Designing an antibody Fv against D-aminoacyl-tRNA deacylase

Target, from Euphyllophyta (possibly one domain of the protein): MRAVVQRVLSASVEVEGRIVSEIGAGILVLVGIHDSDVEADADYICRKVLNMRLFPNEQSGKAWDHSVMQRKFGVLLVSQFTLYGILKGNKPDFHAAMSPDQAKTFYALLVEKFRESYAADLVKGNAKTWF

Starting Fv: VH: EVQLQQSGPELVQPGASVKISCKTSGYNFTDHVVHWVKQSHGKSLEWIGGINPLTDKTSYKQSFKDKATLTVDKSSSTAYMELNSLTSEDSAVYYCATNEFAYWGQGTLVTVSA VL: DILLTQSPAILSVSPGERVSFSCRASQSVRFVVHWFQQRINGSPRLLIEYAKELESGIPSRFSGSGSGTDFTLTINSVESEDIADYYCQQVYQLPTTFGSGTKLEIK

A model of the two together, with the target as the first chain:
């Protein structure tokens, strides 16, 4: 499992001209799911992403001091299978990525894990943000 | 706009084989697994297997492993299921489904009679 | 394989009544259950994903609930067009399996 974590002032996901998920200040988390991923991999990524020190301490001014949880900021999860893309010549190959059905289910379980570990109202992501 | 158009009904003798087609349109064919599902008359739905058109990887329910063969033709966005060594127990409606079971074909009736 | 048991086999109700369909799994499937409607001579139609997420284009009178082993599909005010068979499906592990079905009849 791979995650690309980006600190944001806002982020949204739009499908067919409609916003299906959005956050204000917080983190955008792009998740790639590997064919061999198991629940322990989801536990690891969830713990690391939620505890990653990405935000300044407002009192001390120290950069990279607070996690998204300490700041009470939003988390927007988006599944992105192309994170396991490699090139064979100029042709992308995705043999390491989990199959679409399994990945969709694994992603739904991962989103729930983030909600249980942090706050349900601050974690955004659902079947419509799976890609 | 997503459509799955299956081939027409089949009437076959025991021991024969059939190949059912499922032509897709309205979505990117390689983005989703194509599943195949059996429904015997008056009975529930039974998953046969699925094929990932991007990787050609297949999965089968164990009871269908030696009965069904799943293939795809990317150039025509068409999935196929071949059923071999047909018996009366194989008489059913067969569906293809995709987009994580959000879209289904109209079904193909296979009747196996002596 | 995970067995899904639906009860009762037949529900008979009057138009406008509230009806609930039960689905029980032989082991926990977390929340990874889908619900389908199948009208006579029709293909299955996805109603609910992941226990409670309503599919686009499905009337709001349909709702789902439950987790673990016990799941419920509810129609809060039955309409004549709801005459159909209803199936649950678990997609928690392969092979994905379907319930035995419940037939809805309108008096």
């Amino acid at each position: 499992m791979r995650a690309v974590v980006q600190r944001v002032l806002s982020a949204s996901v739009e499908v067919e001209g409609r916003i299906v998920s959005e956050i204000g200040a917080g983190i955008l988390v792009l998740v790639g799911i590997h064919d061999s991923d198991v629940e322990a991999d989801a536990d690891y990524i969830c713990r690391k992403v939620l505890n990653m020190r990405l935000f300044p301490n407002e009192q001390s001014g120290k950069a990279w001091d607070h996690s998204v949880m300490q700041r009470k900021f939003g988390v927007l999860l988006v599944s992105q299978f192309t994170l396991y893309g490699i090139l064979k010549g100029n042709k992308p190959d995705f043999h390491a990525a989990m199959s679409p059905d399994q990945a969709k289910t694994f992603y739904a379980l991962l989103v729930e894990k983030f909600r249980e570990s942090y706050a349900a109202d601050l974690v955004k992501g659902n079947a419509k943000t799976w890609f | 706009e997503v459509q799955l158009q299956q081939s027409g009904p089949e009437l076959v003798q025991p021991g024969a084989s059939v190949k059912i087609s499922c032509k897709t349109s309205g979505y990117n064919f390689t983005d989703h697994v194509v599943h195949w599902v059996k429904q015997s008359h008056g009975k529930s739905l039974e998953w046969i297997g699925g094929i990932n058109p991007l990787t050609d990887k297949t999965s089968y329910k164990q009871s269908f492993k030696d009965k069904a063969t799943l293939t795809v033709d990317k150039s025509s966005s068409t999935a196929y299921m071949e059923l071999n060594s047909l018996t009366s127990e194989d008489s059913a409606v067969y569906y293809c489904a995709t987009n994580e079971f959000a879209y289904w074909g109209q079904g193909t009736l296979v009747t196996v009679s002596a | 394989d995970i067995l899904l048991t639906q009860s009762p086999a037949i529900l008979s109700v009057s138009p406008g009544e509230r009806v609930s369909f039960s689905c029980r799994a032989s082991q926990s499937v977390r929340f990874v259950v889908h619900w389908f409607q199948q009208r006579i001579n029709g293909s299955p139609r996805l109603l609910i994903e992941y226990a409670k997420e309503l599919e686009s284009g499905i009337p709001s009178r349909f709702s789902g609930s439950g987790s673990g082993t016990d799941f419920t599909l509810t129609i809060n005010s039955v309409e004549s067009e709801d005459i159909a068979d209803y199936y649950c499906q678990q997609v928690y592990q392969l092979p994905t399996t379907f319930g035995s079905g419940t037939k809805l009849e309108i008096k």

The site spans a helical stretch of the target from P100 to E112 and nearby loop residues, including F94 and W130. Binder residues are marked VH or VL, and all others belong to the target. Numbering runs sequentially along each chain. None of these binders has been made or assayed, so every structure and binding effect is a prediction.

The first mutant changes VL R to L at position 30 and VL E to Y at position 49, and predicted binding is much weaker than for the starting Fv. Originally VL R30, in CDR-L1, rests on L109, while framework residue VL E49 forms a salt bridge with K104. Losing that charge pair may matter, but the mutant cannot be placed reliably on the target.

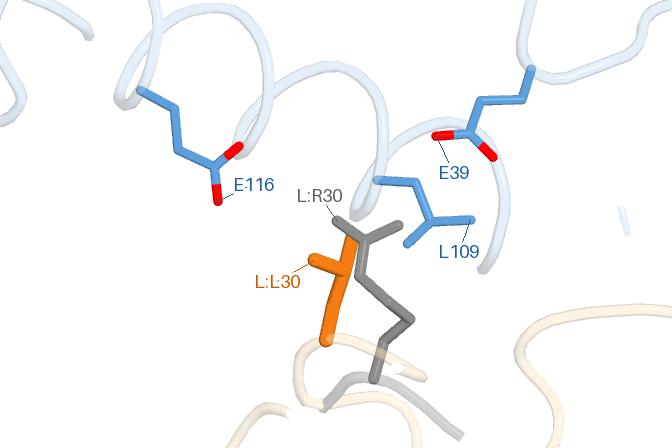
VL R to L at position 30 near E39, L109 and E116, with the old side chain gray, the new one orange and target residues blue. The close-ups each come from a single predicted structure, whose polar contacts are dashed; the text follows the consensus of the predictions, so the two can differ.

With VL Y to F at position 50 and VL L to F at position 94, predicted binding is stronger. In CDR-L2, the ring sheds its hydroxyl, stays against K104, T105 and A108, and adds A127. In CDR-L3, VL F94 reaches D101, where leucine had no lasting contact. Either could help by covering more surface. This mutant becomes the current lead.

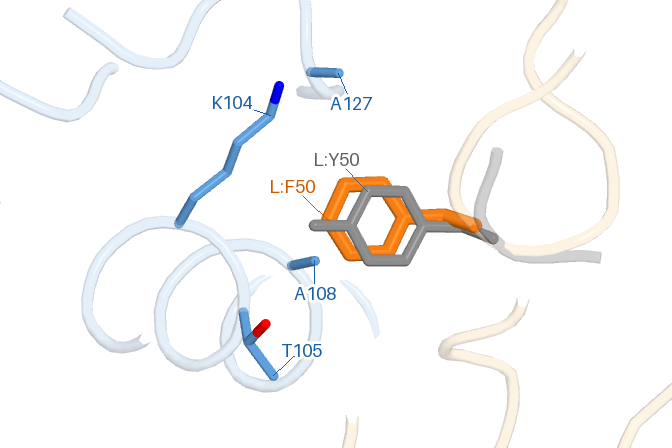
VL Y to F at position 50, with K104, T105, A108 and A127.

Changing VH E to Q at position 100 and VH A to E at position 102, both in CDR-H3, gives weaker predicted binding. Glutamine removes a negative charge beside D101 and hydrogen bonds to T105 and the D101 backbone. VH E102 pairs with K128, where alanine had no stable partner. However, VL E53 loses N126 and A127, and VL F94 loses D101, which may outweigh the gains.

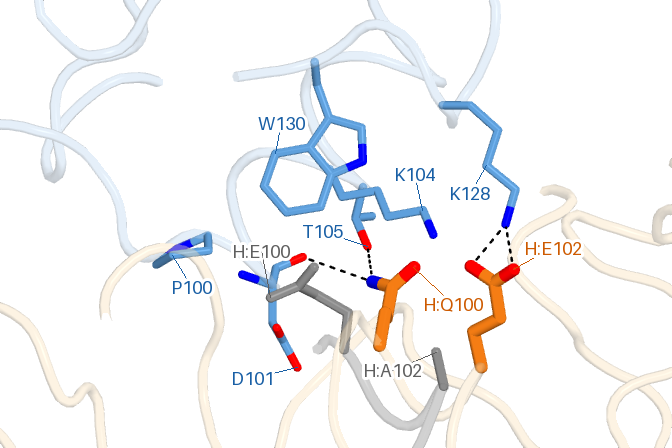
VH E to Q at position 100 and A to E at position 102, with D101, K104, T105 and K128.

Predicted binding is stronger after VH H to Q at position 35 and VH N to W at position 52. In CDR-H1, glutamine keeps histidine's hydrogen bond to D101. In CDR-H2, asparagine only grazed P100, whereas the broad tryptophan ring lies across F81, A97, S99 and P100, a plausible source of the gain. Nearby, VH L54 picks up F81 and VH K57 pairs with D35. Both changes enter the current lead.

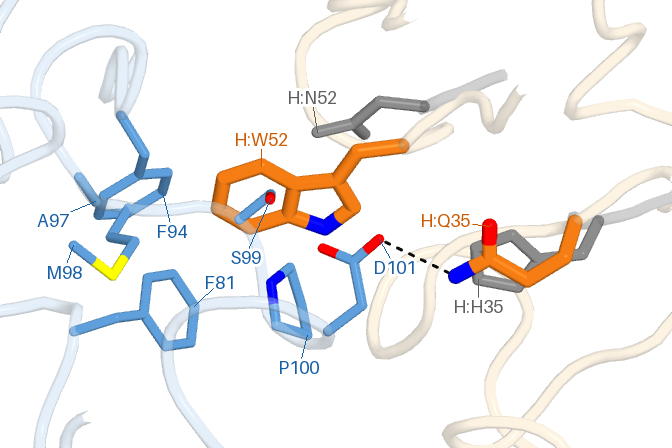
VH N to W at position 52 and H to Q at position 35, with F81, A97, S99, P100 and D101.

VH E to D at position 100, together with VL F to Y at position 50, leaves predicted binding about the same. The shorter acid gives up packing on D101 but forms a salt bridge with K104. Tyrosine covers K104, A108 and A127 just as phenylalanine does, so the hydroxyl seems tolerable. The current lead stays.

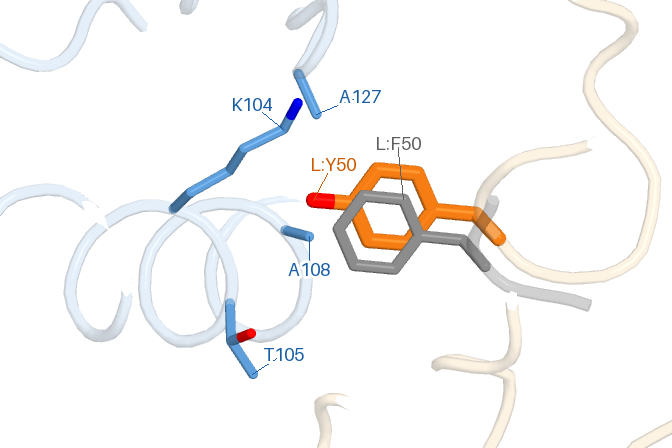
VL F to Y at position 50, with K104, T105, A108 and A127.

The next mutant has VH T to S at position 55 and VH E to Q at position 100, and its predicted binding is much weaker. In CDR-H2, threonine sits against F94 and H95, but serine, a methyl group smaller, only brushes H95. Glutamine again hydrogen bonds to D101 and T105, while VH V33 loses P100. Looser packing may be responsible, though neither change is isolated.

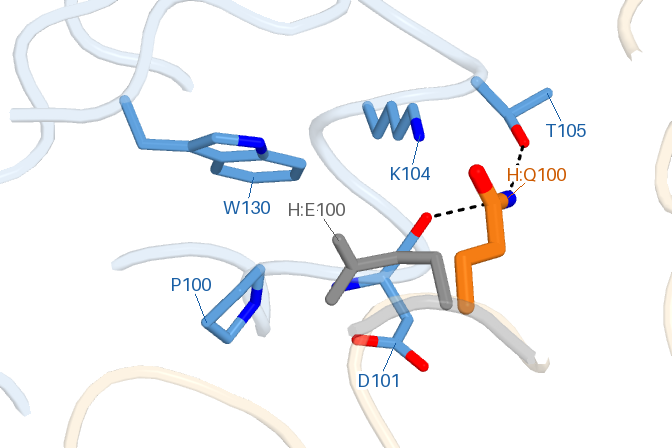
VH E to Q at position 100, with P100, D101, K104 and T105.

For VH L to H at position 54 with VL R to Y at position 30, predicted binding is weaker. Leucine in CDR-H2 spans F81 and F94, and the more polar histidine keeps only F94. Its neighbours VH W52 and VH T55 lose F81 and F94, respectively. Tyrosine rests on L109 as arginine did, so the disturbed aromatic patch is the likelier cause.

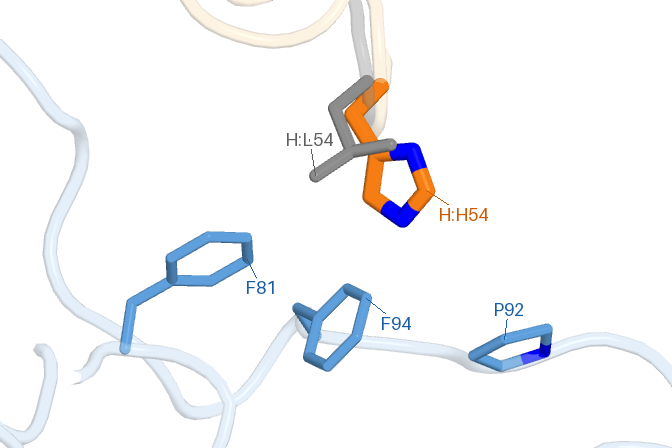
VH L to H at position 54, with F81, P92 and F94.

Combining VH V to R at position 33 with VH W to T at position 52 makes predicted binding much weaker. Valine in CDR-H1 fits against P100 and D101, where a long arginine may lack room, and threonine is probably too small to replace the tryptophan ring. No dependable bound structure emerges to check either idea.

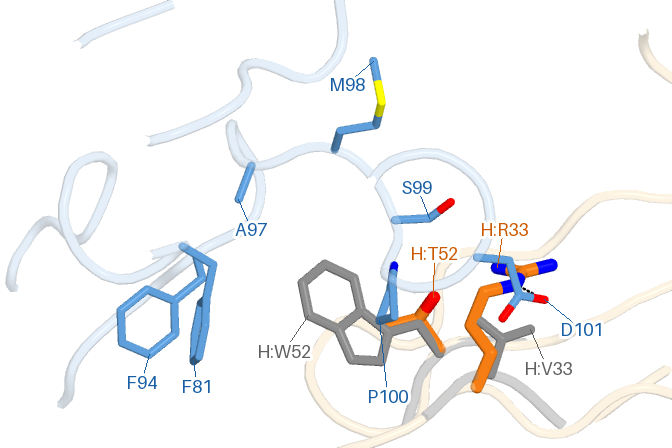
VH W to T at position 52 and V to R at position 33, with F81, A97, P100 and D101.

Predicted binding is essentially unchanged by VH V to I at position 34 and VL F to N at position 94. Neither residue at VH position 34, in CDR-H1, keeps hold of the target. Asparagine only skims Q102, where phenylalanine covered D101 and Q102, so that ring appears dispensable. Neither change is kept.

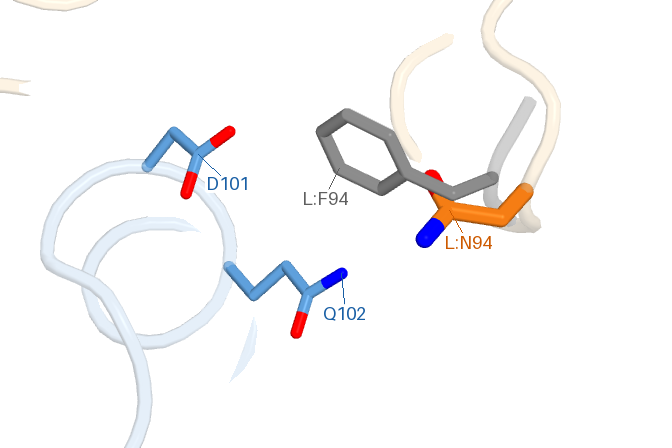
VL F to N at position 94, with D101 and Q102.

A mutant with VH W to M at position 52 and VL V to H at position 91 shows weaker predicted binding. Flexible methionine retains P100 but lets go of F81, A97 and S99. In CDR-L3, histidine preserves valine's backbone hydrogen bond to T105 and adds contact with D101, apparently too little to offset the missing ring.

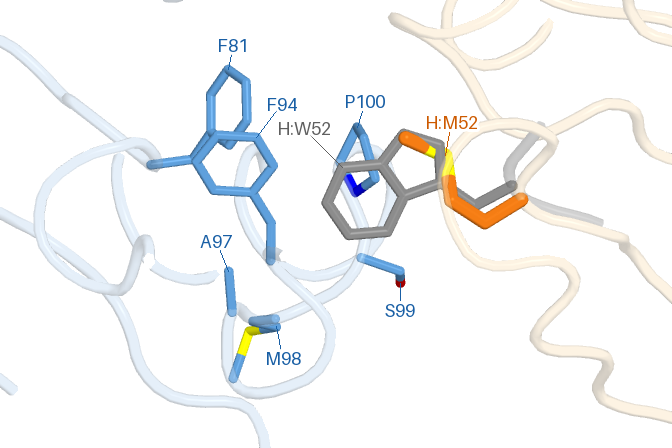
VH W to M at position 52, with F81, A97, S99 and P100.

When VH W to L at position 52 joins VL R to Y at position 30, predicted binding is much weaker. The binding mode is too uncertain to say what replaces tryptophan's contacts or arginine's with L109. The result fits a need for a broad side chain at VH position 52, though tyrosine may share the blame.

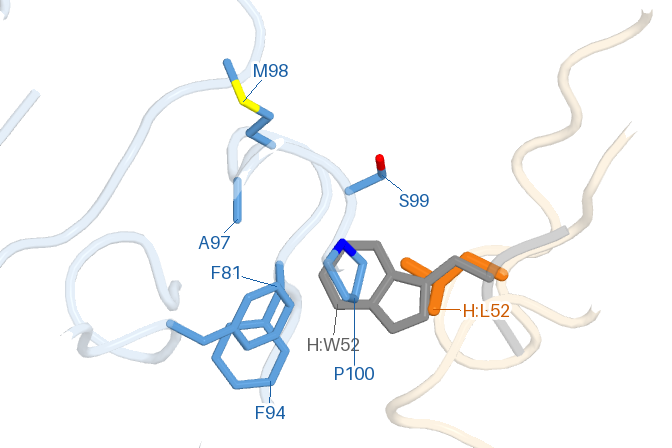
VH W to L at position 52, with F81, A97, S99 and P100.

VH L to W at position 54 and VH K to L at position 57, both in CDR-H2, yield much weaker predicted binding. Despite its size, tryptophan touches F94 but no longer F81. Lysine's amine forms a salt bridge with D35 and hydrogen bonds to the backbone of H95 and A97. Leucine can do neither and loses touch with the target. VH W52 also slips off F81 and A97, suggesting that these loop residues support one another.

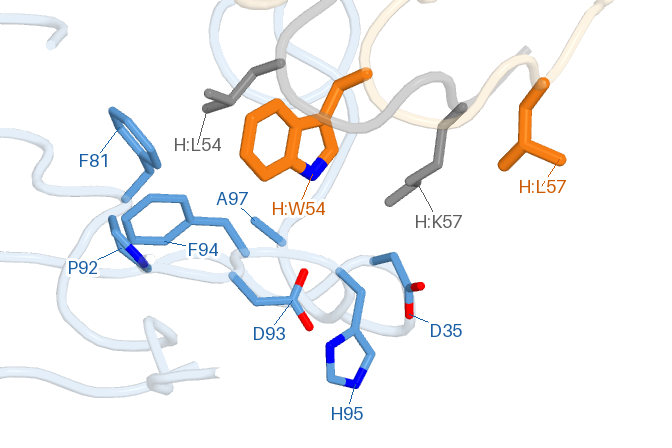
VH L to W at position 54 and K to L at position 57, with D35, F81, F94, H95 and A97.

VH E to Q at position 100 and VH A to E at position 102 return, now alongside VH Q35 and VH W52, and predicted binding is stronger. Glutamine keeps glutamate's packing on D101 and K104 and adds hydrogen bonds to T105 and the D101 backbone. Unlike alanine, VH E102 engages the target, this time pairing with K104 rather than K128, and no contacts are lost elsewhere. Moving the acid away from D101 while still serving K104 may explain the gain. This mutant becomes the current lead.

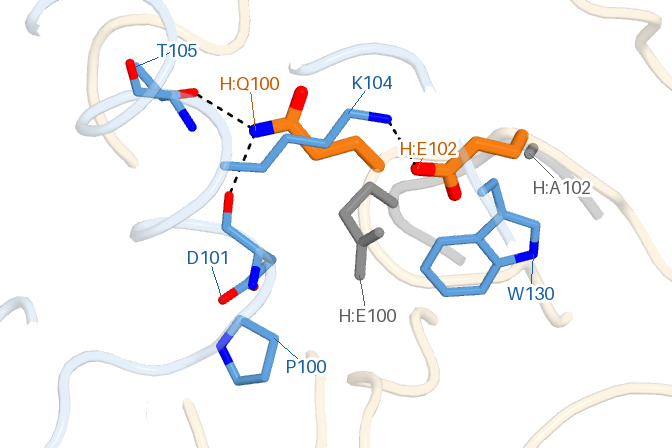
VH E to Q at position 100 and A to E at position 102, with D101, K104 and T105.

After VH D to K at position 31 and VL V to A at position 32, predicted binding is about level. The CDR-H1 residue only grazes F81 and P100 with either charge, with lysine also brushing W130. In CDR-L1, alanine gives up most of valine's packing on T105 and L109, but VL F50 gains T105, perhaps compensating. The current lead stands.

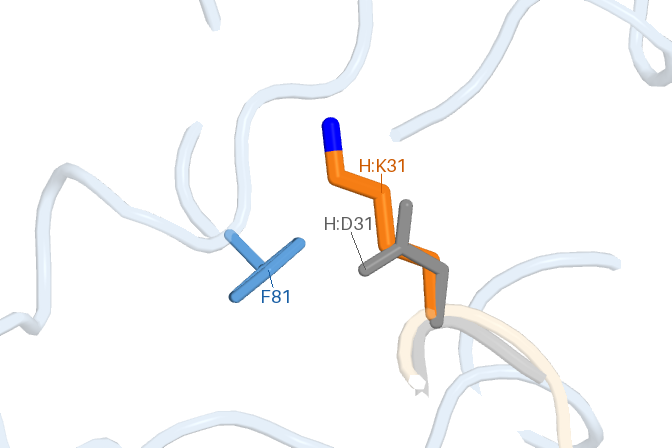
VH D to K at position 31, with F81.

With VL V to Y at position 32 and VL E to K at position 55, predicted binding is much weaker. Bulky tyrosine stays on T105 and hydrogen bonds to its backbone, but loses L109. In CDR-L2, a glutamate that skimmed K128 becomes a positive charge near K104. The Fv shifts, perhaps through crowding or repulsion, and VH W52 comes off F81 and A97.

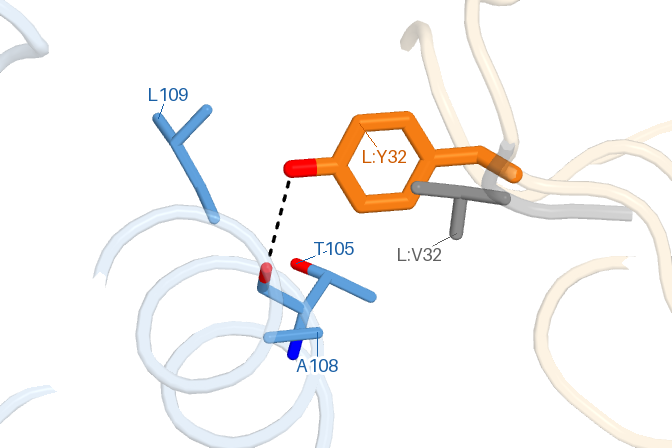
VL V to Y at position 32, with T105, A108 and L109.

The best design overall carries VH Q35, W52, Q100 and E102 with VL F50 and F94. Its modelled interface is confident, and its predicted binding is much stronger than at the start.

Final Fv: VH: EVQLQQSGPELVQPGASVKISCKTSGYNFTDHVVQWVKQSHGKSLEWIGGIWPLTDKTSYKQSFKDKATLTVDKSSSTAYMELNSLTSEDSAVYYCATNQFEYWGQGTLVTVSA VL: DILLTQSPAILSVSPGERVSFSCRASQSVRFVVHWFQQRINGSPRLLIEFAKELESGIPSRFSGSGSGTDFTLTINSVESEDIADYYCQQVYQFPTTFGSGTKLEIK

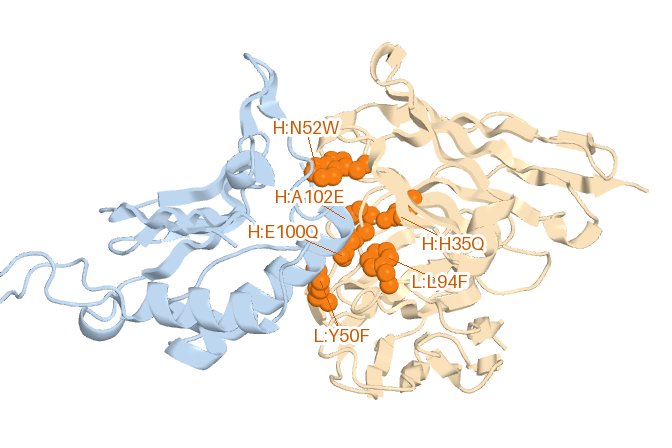
The whole final complex, with the target pale blue, the binder pale orange and side chains that differ from the start as orange spheres.

Against this target, the predictions favor a closely packed CDR-H2: tryptophan at VH 52 across F81 and A97 to P100, leucine at VH 54 and threonine at VH 55 against F94, and lysine at VH 57 facing D35. Around D101 they favor a compact VH V33 and neutral hydrogen bonding from VH Q35 and VH Q100, the latter accompanied by VH E102 and VH W52. K104 suits acidic partners at VL 49 and VH 102 and an aromatic ring at VL 50, while VL R30, F31, V32 and Y92 cover L109. VH 31, VH 34 and VL 94 appear more forgiving.

Because all changes come in pairs, single-position preferences are inferences. With that caveat, the predictions argue against shrinking VH 52 or VH 55, replacing VH L54 or VH K57, enlarging VH 33 or VL 32, removing the acid at VL 49, and placing positive charge near K104.